The site on this DUF1353 domain-containing protein posed a mixed chemical problem. It offered a small greasy patch and some aromatic side chains, surrounded by loops rich in aspartates and amides. A nanobody had to cover the nonpolar surface while satisfying the polar groups it took away from water. All the structures and outcomes here were predicted by a model, and none was measured.

Target sequence: MTIVGSFDNDVGIIYDEALSKAKDKDLWHTDDTFTFFIGEVIDQKYVTVPKGFITDGATVPRLLWGIFPPWGVYGQAAVMHDYLCTTLALTRNGDNPVLRISQDEVDLIFEKAMKVLGTPWWKRKIMYWAVHLYHSL

Starting nanobody: QVQLQESGGGLVQAGGSLRLSCAASGSLSGSNTMTWYRQAPGKQREWVATMFSNGRLQYASSVEGRFTLSRDNAKNTVYLQMNSLKPEDTAVYYCNLLHEGDTYWGQGTQVTVSS

The predicted pose of the binder on its target:
């Protein structure tokens, strides 16, 4: 059995009314901390998204919101992707050395995370290519 | 700050059983994932089993069916029940905690399985 990855926790993505009003744009935050392990746990290659991470949902292109809910089954993967786009880094072995990764790798990790969450093949490909083409501009 | 204490290691004959404990100090609110690793002399560290924060369990194929994870939330302790032990299970067993993005290691407990 090949393990693509694992989420360690299930989290909510909560609309932040106060901050949204203050910034005059739609903003959400995570209600708990979660970690996505890439591959098998022994590889100790992972990203941790902290509780309270603020996101505007940029990972799911807004033109697709009419077809895909912004926080559907793939919502946790989208939040992780948004976080990784700002850091371009993974944690390995629990040590301080940060593993630098490219935007292309972030987008591929996004597809893997969607697969782990049970996102259908065609949705994963559409979402992957949407974010990949956006970052290629 | 979180500290981990492993216990329950020792010497046992092949076919026997041991139960390892990994107790975490303090309150562990939030996300936590506890993993057992082992390392025999001269070998690389080997993953044994993981209990994810949401309660899902994974086992290495070499121990599946023989080792069982359980948790006592009141004591902040994860247990590894090791049955049908073999000499190749001989190693120092380490507990690892991933809590809120930070990792913590215990000092290890020796398990020796004699033939």
């Amino acid at each position: 059995m090949t393990i693509v990855g694992s989420f360690d926790n299930d989290v909510g993505i909560i609309y932040d009314e106060a901050l949204s009003k203050a910034k005059d744009k739609d903003l959400w935050h995570t209600d708990d901390t979660f970690t996505f392990f890439i591959g098998e746990v022994i590889d100790q290659k992972y990203v941790t998204v902290p509780k309270g991470f603020i996101t505007d949902g940029a990972t799911v292109p807004r033109l697709l919101w009419g077809i895909f809910p912004p926080w559907g089954v793939y919502g946790q993967a989208a939040v992780m992707h948004d976080y990784l786009c700002t850091t371009l880094a993974l944690t390995r072995n629990g040590d301080n050395p940060v593993l630098r990764i490219s935007q292309d790798e972030v987008d591929l990790i996004f597809e893997k995370a969607m697969k782990v969450l049970g996102t259908p093949w065609w949705k994963r490909k559409i979402m992957y290519w949407a974010v990949h083409l956006y970052h290629s501009l | 700050q979180v500290q981990l204490q492993e216990s329950g290691g020792g010497l046992v004959q092949a076919g026997g059983s041991l139960r390892l404990s990994c107790a975490a100090s303090g309150s562990l609110s939030g996300s936590n994932t506890m993993t057992w690793y082992r390392q025999a002399p001269g070998k690389q560290r080997e993953w044994v089993a993981t209990m994810f924060s949401n309660g899902r369990l994974q086992y290495a194929s070499s121990v599946e069916g023989r080792f069982t994870l359980s948790r006592d939330n009141a004591k902040n302790t994860v247990y590894l029940q090791m049955n049908s032990l073999k000499p190749e299970d001989t190693a120092v067993y380490y507990c690892n905690l991933l809590h809120e993005g930070d990792t913590y290691w215990g000092q290890g407990t020796q398990v020796t399985v004699s033939s």

Numbering is sequential along each chain, not by an antibody scheme. Each trial was built on the baseline, meaning the best design up to that point, and compared with it.

## Trial 1: Asn96Ser and Glu100Gly

Both mutations fell in the binder's CDR3. Asn96 had no steady target contact, while Glu100 hydrogen-bonded to the target's Thr33 and lay near the like-charged Asp32. The variant ranked far worse and was dropped. The model could not place it reliably. Glycine removed a hydrogen bond along with the repulsion and may have loosened the loop, but this trial could not separate the two mutations.

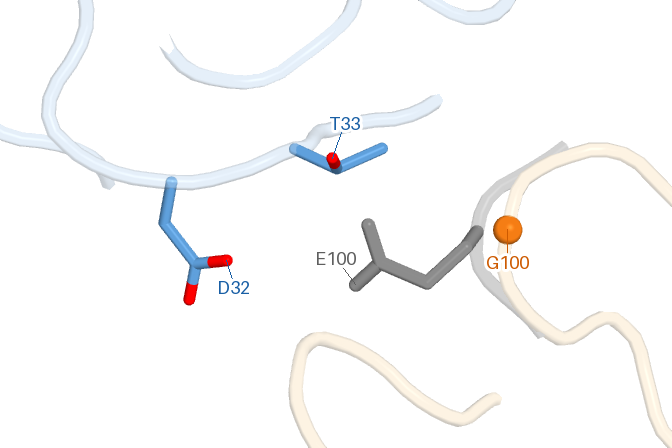
Glu100Gly beside target Asp32 and Thr33, with the old side chain in gray, the new one in orange and target residues in blue. Throughout, dashed lines are the polar contacts of just the one model drawn; the discussion ignores those that don't recur across predictions.

## Trial 2: Ser29Leu

Ser29, in CDR1, had no lasting contact with the target. With leucine there, the design scored below the baseline and was not kept. Leucine found no partner either, so the contacts did not explain the drop.

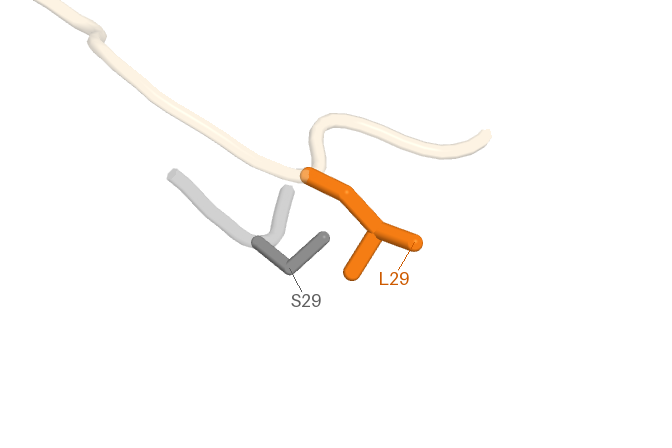
Ser29Leu, with no target residue near enough to draw.

## Trial 3: Thr50Arg

Thr50, in CDR2, only grazed Val41 on the target's helix. The arginine variant ranked about the same, so threonine stayed. Arg50 lay against target Phe37 and Val41 and hydrogen-bonded to Gln44, as suits a long aliphatic stem with a polar tip. Binder Tyr37 and Thr103 also gained hydrogen bonds, but Phe52 lost touch with target Val41 and Thr103 with target Gly94. The gains and losses may have cancelled.

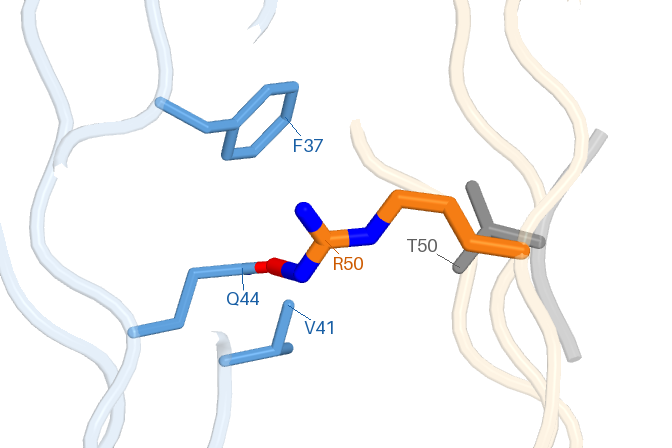
Thr50Arg with target Phe37, Val41 and Gln44.

## Trial 4: Asn54Asp

The backbone of Asn54, in CDR2, was hydrogen-bonded to the backbone of target Asp8. Aspartate was expected to give a far weaker binder and was discarded. No dependable binding geometry emerged. The side chain was almost the same shape, so the likely problem was its negative charge next to the target's Asp8 and Asp10.

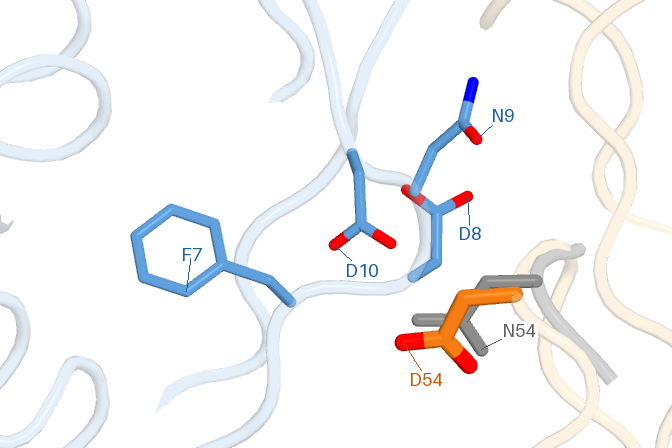
Asn54Asp laid onto the earlier design's pose, with target Phe7, Asp8, Asn9 and Asp10.

## Trial 5: Gly101Lys

Gly101, in CDR3, brushed the target's Tyr46 and Thr48. The lysine variant scored far below the baseline and was set aside. Its position on the target was too uncertain to read contacts from. Perhaps a long side chain had no room, or the loop needed a backbone conformation that glycine adopts easily.

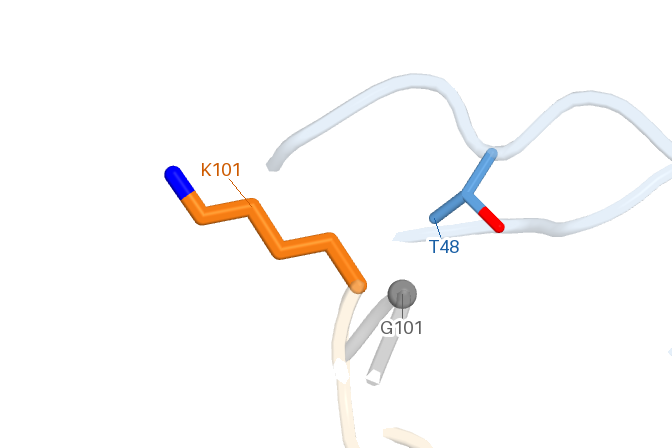
Gly101Lys near target Thr48.

## Trial 6: Gln58Phe

Gln58, in CDR2, hydrogen-bonded to Ser6 on a target strand. Phenylalanine ranked better, and this variant became the baseline. The ring gave up that bond and settled against target Val41. Binder Tyr37 also gained hydrogen bonds to the backbone of target Asn93 and Gly94. In exchange, binder Phe52 left Val41, Leu98 left target Phe37, and Ser53 lost its backbone pairing with target Asp8. Covering a greasy valine was probably worth more than an exposed hydrogen bond that water could replace.

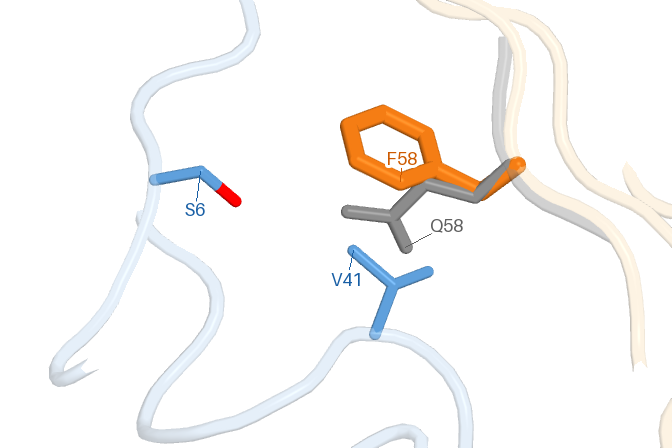
Gln58Phe with target Ser6 and Val41, the old binder laid onto the new pose.

## Trial 7: Leu57Lys

Next along CDR2, Leu57 made no steady target contact. The lysine version ranked worse, leaving the baseline unchanged. Lysine did not engage the target either, and binder Tyr37 lost its hydrogen bond to the backbone of target Asn93. Any effect was presumably indirect, and the contacts gave no clear cause.

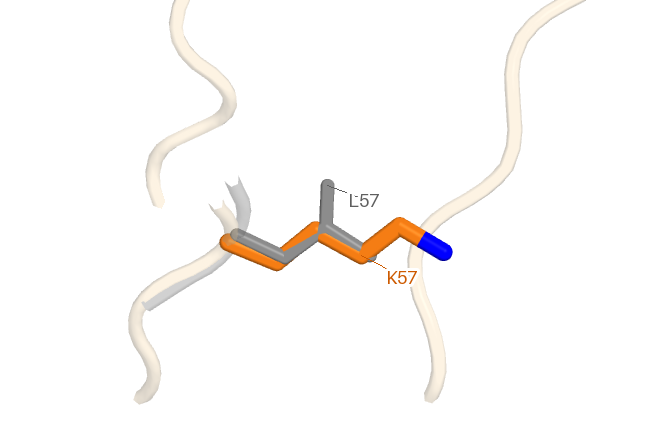
Leu57Lys, with no target residue close enough to show.

## Trial 8: Thr103Asn

Thr103, in CDR3, made only glancing contact with target Gly94. The asparagine variant scored above the baseline and replaced it, with Phe58 carried along. Asn103 hydrogen-bonded to target Tyr46 and rested against Gly94. Binder Phe52 returned to target Val41, although Tyr37 and Ser53 lost hydrogen bonds to the target's backbone. The slightly longer, neutral side chain seemed to fit the space between the tyrosine and the loop well.

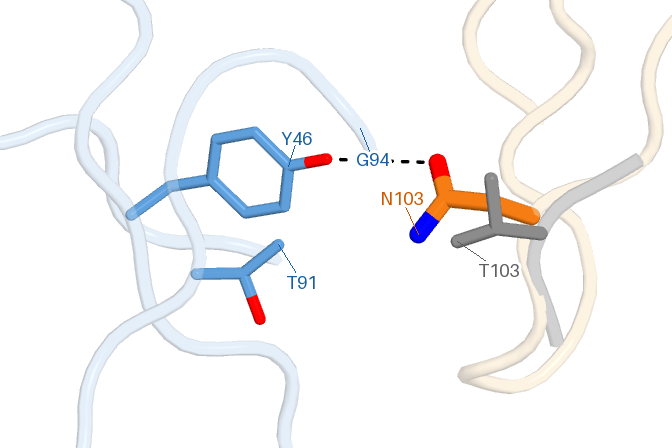
Thr103Asn with target Tyr46, Thr91 and Gly94.

## Trial 9: Asn103His

Histidine replaced the CDR3 asparagine that bridged target Tyr46 and Gly94. It was expected to make a weaker binder, so Asn103 stayed. His103 kept those contacts and also leaned on Tyr46. Elsewhere, hydrogen bonds disappeared between binder Ser31 and target Asp32, binder Arg45 and target Asn93, and binder Thr50 and target Gln44. The rigid ring may have fitted locally by shifting the rest of the nanobody.

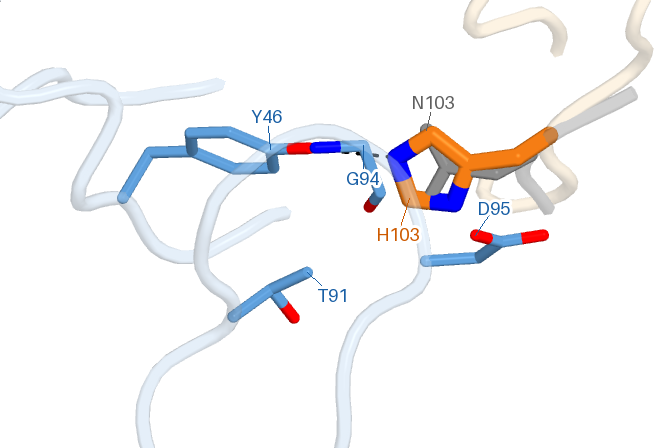
Asn103His with target Tyr46, Thr91, Gly94 and Asp95.

## Trial 10: Asn54Val

In this baseline, Asn54 of CDR2 both lay against target Asp8 and paired with its backbone. Valine ranked worse and was dropped. It only skimmed Asp8 and Asn9, and the pairing was gone. Binder Ser31 lost its backbone bond to target Asp32, while Glu100 approached that like charge and hydrogen-bonded to target Thr33. Asparagine tolerates turn conformations that a beta-branched residue resists, which could explain how a side-chain mutation broke a backbone contact.

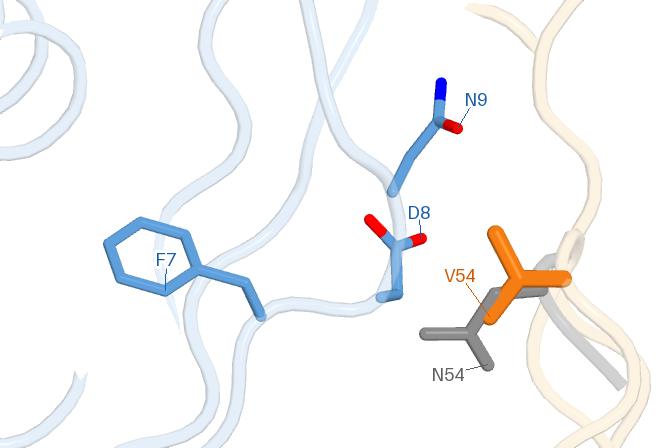
Asn54Val with target Phe7, Asp8 and Asn9.

## Trial 11: Ser31Ala

Ser31, in CDR1, touched target Asn9 and Thr33, hydrogen-bonded to the backbone of that threonine, and bonded to Asp32 through its own backbone. Alanine scored about level with the baseline, and serine was retained. Ala31 kept the Asn9 and Asp32 contacts but let go of Thr33. The serine hydroxyl apparently contributed little.

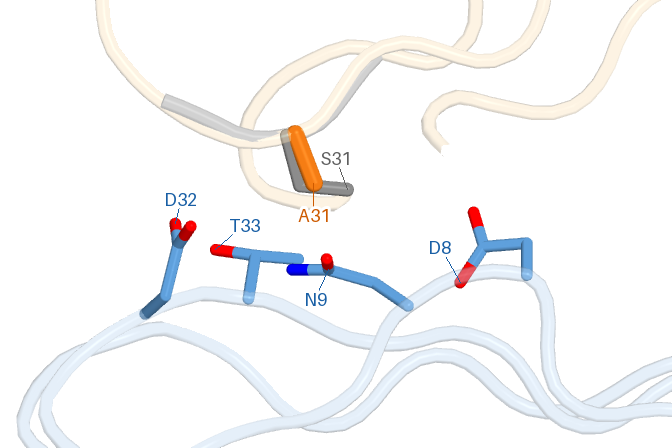
Ser31Ala with target Asp8, Asn9, Asp32 and Thr33.

## Trial 12: Thr50Trp and Phe52Ser

In CDR2, Thr50 now touched target Val41 and hydrogen-bonded to Gln44, while Phe52 spread across target Ser6, Phe7, Asp8, Phe37 and Val41. The double mutant ranked far worse and was discarded. The model found no convincing way to dock it. Serine could have left a cavity where the ring had been, and tryptophan could have crowded its neighbours, but neither was tested alone.

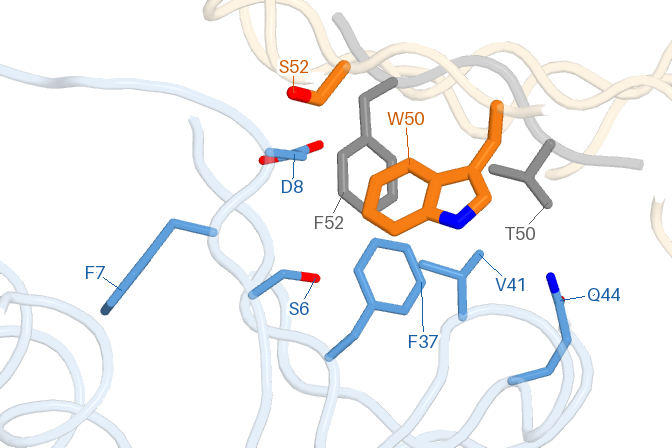
Thr50Trp and Phe52Ser with target Ser6, Phe7, Asp8, Phe37, Val41 and Gln44.

## Trial 13: Asn54Gln

This mutation added a methylene to the CDR2 residue that lay against target Asp8 and paired with its backbone. The result scored below the baseline and was not carried forward. Gln54 hydrogen-bonded to the Asp8 backbone, but the backbone-to-backbone pairing and snug contact were lost. Together with aspartate and valine, this suggested that the position needed both the neutrality and the short geometry of asparagine.

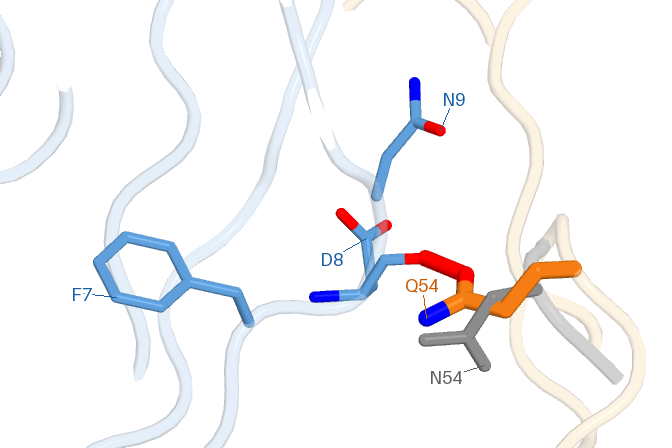
Asn54Gln with target Phe7, Asp8 and Asn9.

## Trial 14: Asn103Asp

Asn103, hydrogen-bonded to target Tyr46 and resting on Gly94, was exchanged for its acidic counterpart. A weaker binder was predicted, and the baseline stood. Asp103 kept the Tyr46 bond but lost Gly94, and binder Thr50 lost its bond to target Gln44. A carboxylate may have been unwelcome by a loop carrying the target's Asp95. As with histidine, bonding to Tyr46 was not enough.

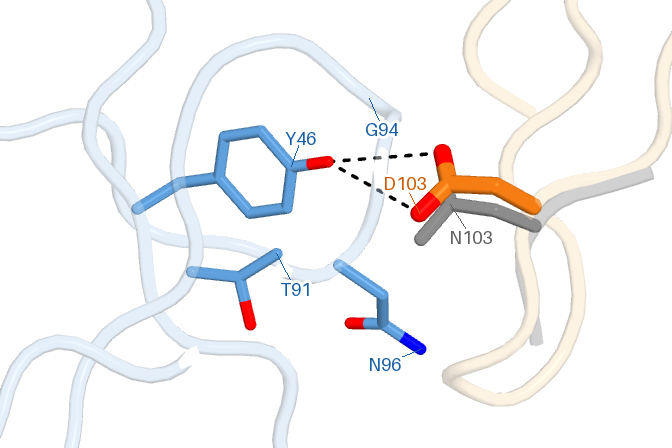
Asn103Asp with target Tyr46, Thr91, Gly94 and Asn96.

## Trial 15: Thr50Leu

Leucine replaced the CDR2 threonine that touched target Val41 and hydrogen-bonded to Gln44. The design fell far below the baseline in score and was dropped. Leu50 contacted target Phe37 and Val41 but could not bond to Gln44, and binder Tyr37 stopped resting against that glutamine. Binder Ser31 and Ser53 gained bonds to target Asp8, Ser31 lost those to Asp32 and Thr33, and Glu100 neared the like-charged Asp32.

Arginine had reached the same nonpolar residues without penalty in an earlier background, while also bonding to Gln44. Position 50 therefore seemed to need a polar group for that glutamine.

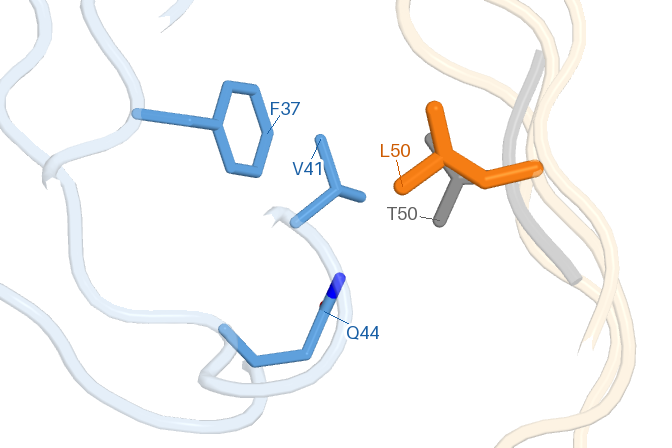
Thr50Leu with target Phe37, Val41 and Gln44.

## Trial 16: Asn96Ser

The binder's Asn96, at the base of CDR3, lightly touched target Gly94. Serine, now tested alone, ranked worse and was not kept. It had no steady target contact. Binder Tyr37 also lost its close fit with target Gln44 and Asn93, and Arg45 lost its bond to the Asn93 backbone. Asn96 may have helped position these framework residues. The mutation could also have contributed to the drop in trial 1, though the background differed.

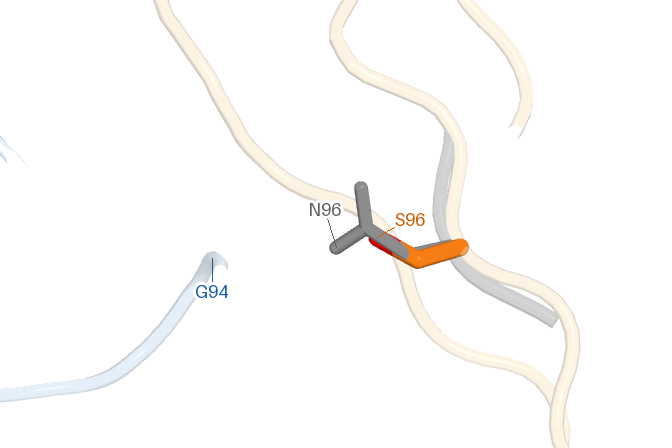
Asn96Ser near target Gly94.

## Trial 17: Ser53Lys and Leu98Ile

Ser53, in CDR2, touched target Asn9, and Leu98, in CDR3, lay against target Thr35 and Tyr46. The pair was expected to give a stronger binder and joined Phe58 and Asn103 in the baseline. Lys53 ran along target Asp8 and Asn9 and formed a salt bridge with Asp32. Ile98 kept Tyr46 and traded Thr35 for Thr48, while binder Ser31 lost its bonds to target Asp32 and Thr33. A positive charge plausibly suited this acidic loop, but the isoleucine could equally have helped, and neither mutation was isolated.

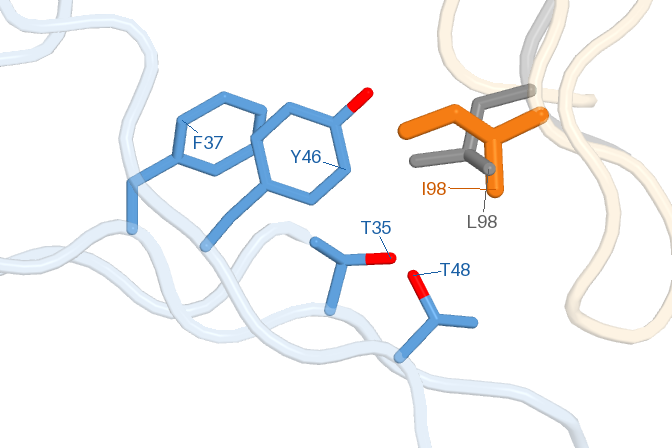
Leu98Ile with target Thr35, Phe37, Tyr46 and Thr48.

## Trial 18: Asn103Leu

Leucine took the place of the CDR3 amide that hydrogen-bonded to target Tyr46 and touched Gly94. The ranking was essentially unchanged, so asparagine remained. Leu103 nestled against the target's Tyr46, Gly94, Asp95 and Asn96, and binder Tyr37 gained a bond to the Gly94 backbone. Broader contact apparently made up for the missing Tyr46 bond. Since threonine, histidine and aspartate had each trailed asparagine, fit and neutrality probably mattered more here than hydrogen bonding.

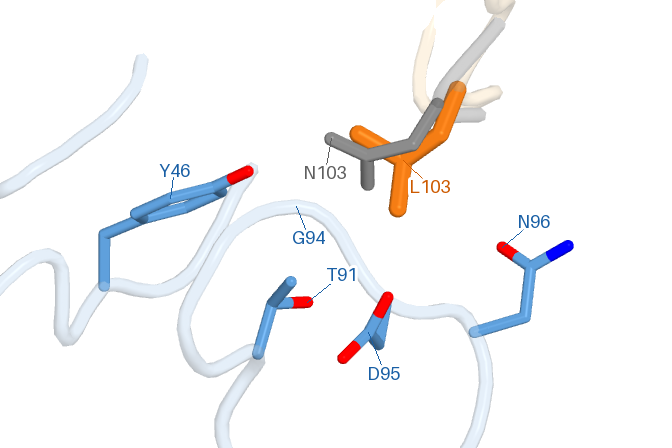
Asn103Leu with target Tyr46, Thr91, Gly94, Asp95 and Asn96.

## What this target wants from a binder

The best design overall came from trial 17 and carried Ser53Lys, Gln58Phe, Leu98Ile and Thr103Asn. It ranked far better than the starting nanobody, and its interface was predicted with confidence.

Final nanobody: QVQLQESGGGLVQAGGSLRLSCAASGSLSGSNTMTWYRQAPGKQREWVATMFKNGRLFYASSVEGRFTLSRDNAKNTVYLQMNSLKPEDTAVYYCNLIHEGDNYWGQGTQVTVSS

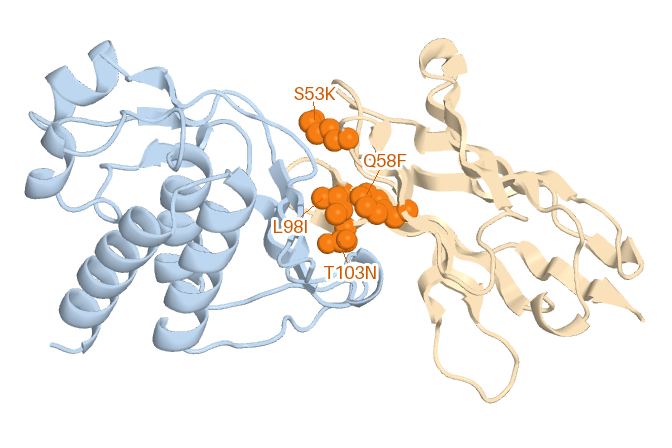
The final complex, with the target in pale blue, the binder in pale orange and the side chains that differ from the start as orange spheres.

The predictions favored covering target Val41 with aromatic side chains, here the binder's Trp47, Phe52 and Phe58, with Phe52 also reaching the Ser6 to Asp8 stretch. Beside that patch, target Gln44 was best served by hydrogen-bonding partners, namely binder Tyr37 and a polar residue at position 50.

At the acidic loops, the predictions favored Asn54 for backbone pairing with target Asp8, which binder Thr33 also hydrogen-bonded. Lys53 bridged to target Asp32 and Ile98 covered target Tyr46 and Thr48, although their benefit was shown only as a pair. Between target Tyr46 and Gly94, position 103 suited a medium-sized neutral side chain, either asparagine or leucine. The framework's Arg45 and Trp105 held the target's Asn93 to Asp95 loop.

The predictions argued against acids at binder positions 54 and 103, histidine at 103, leucine at 50, lysine in place of Gly101, and replacing Phe52 and Thr50 together with serine and tryptophan. They also favored keeping Ser29, Leu57 and Asn96, since each substitution tried there lowered the ranking even though these residues had little or no target contact.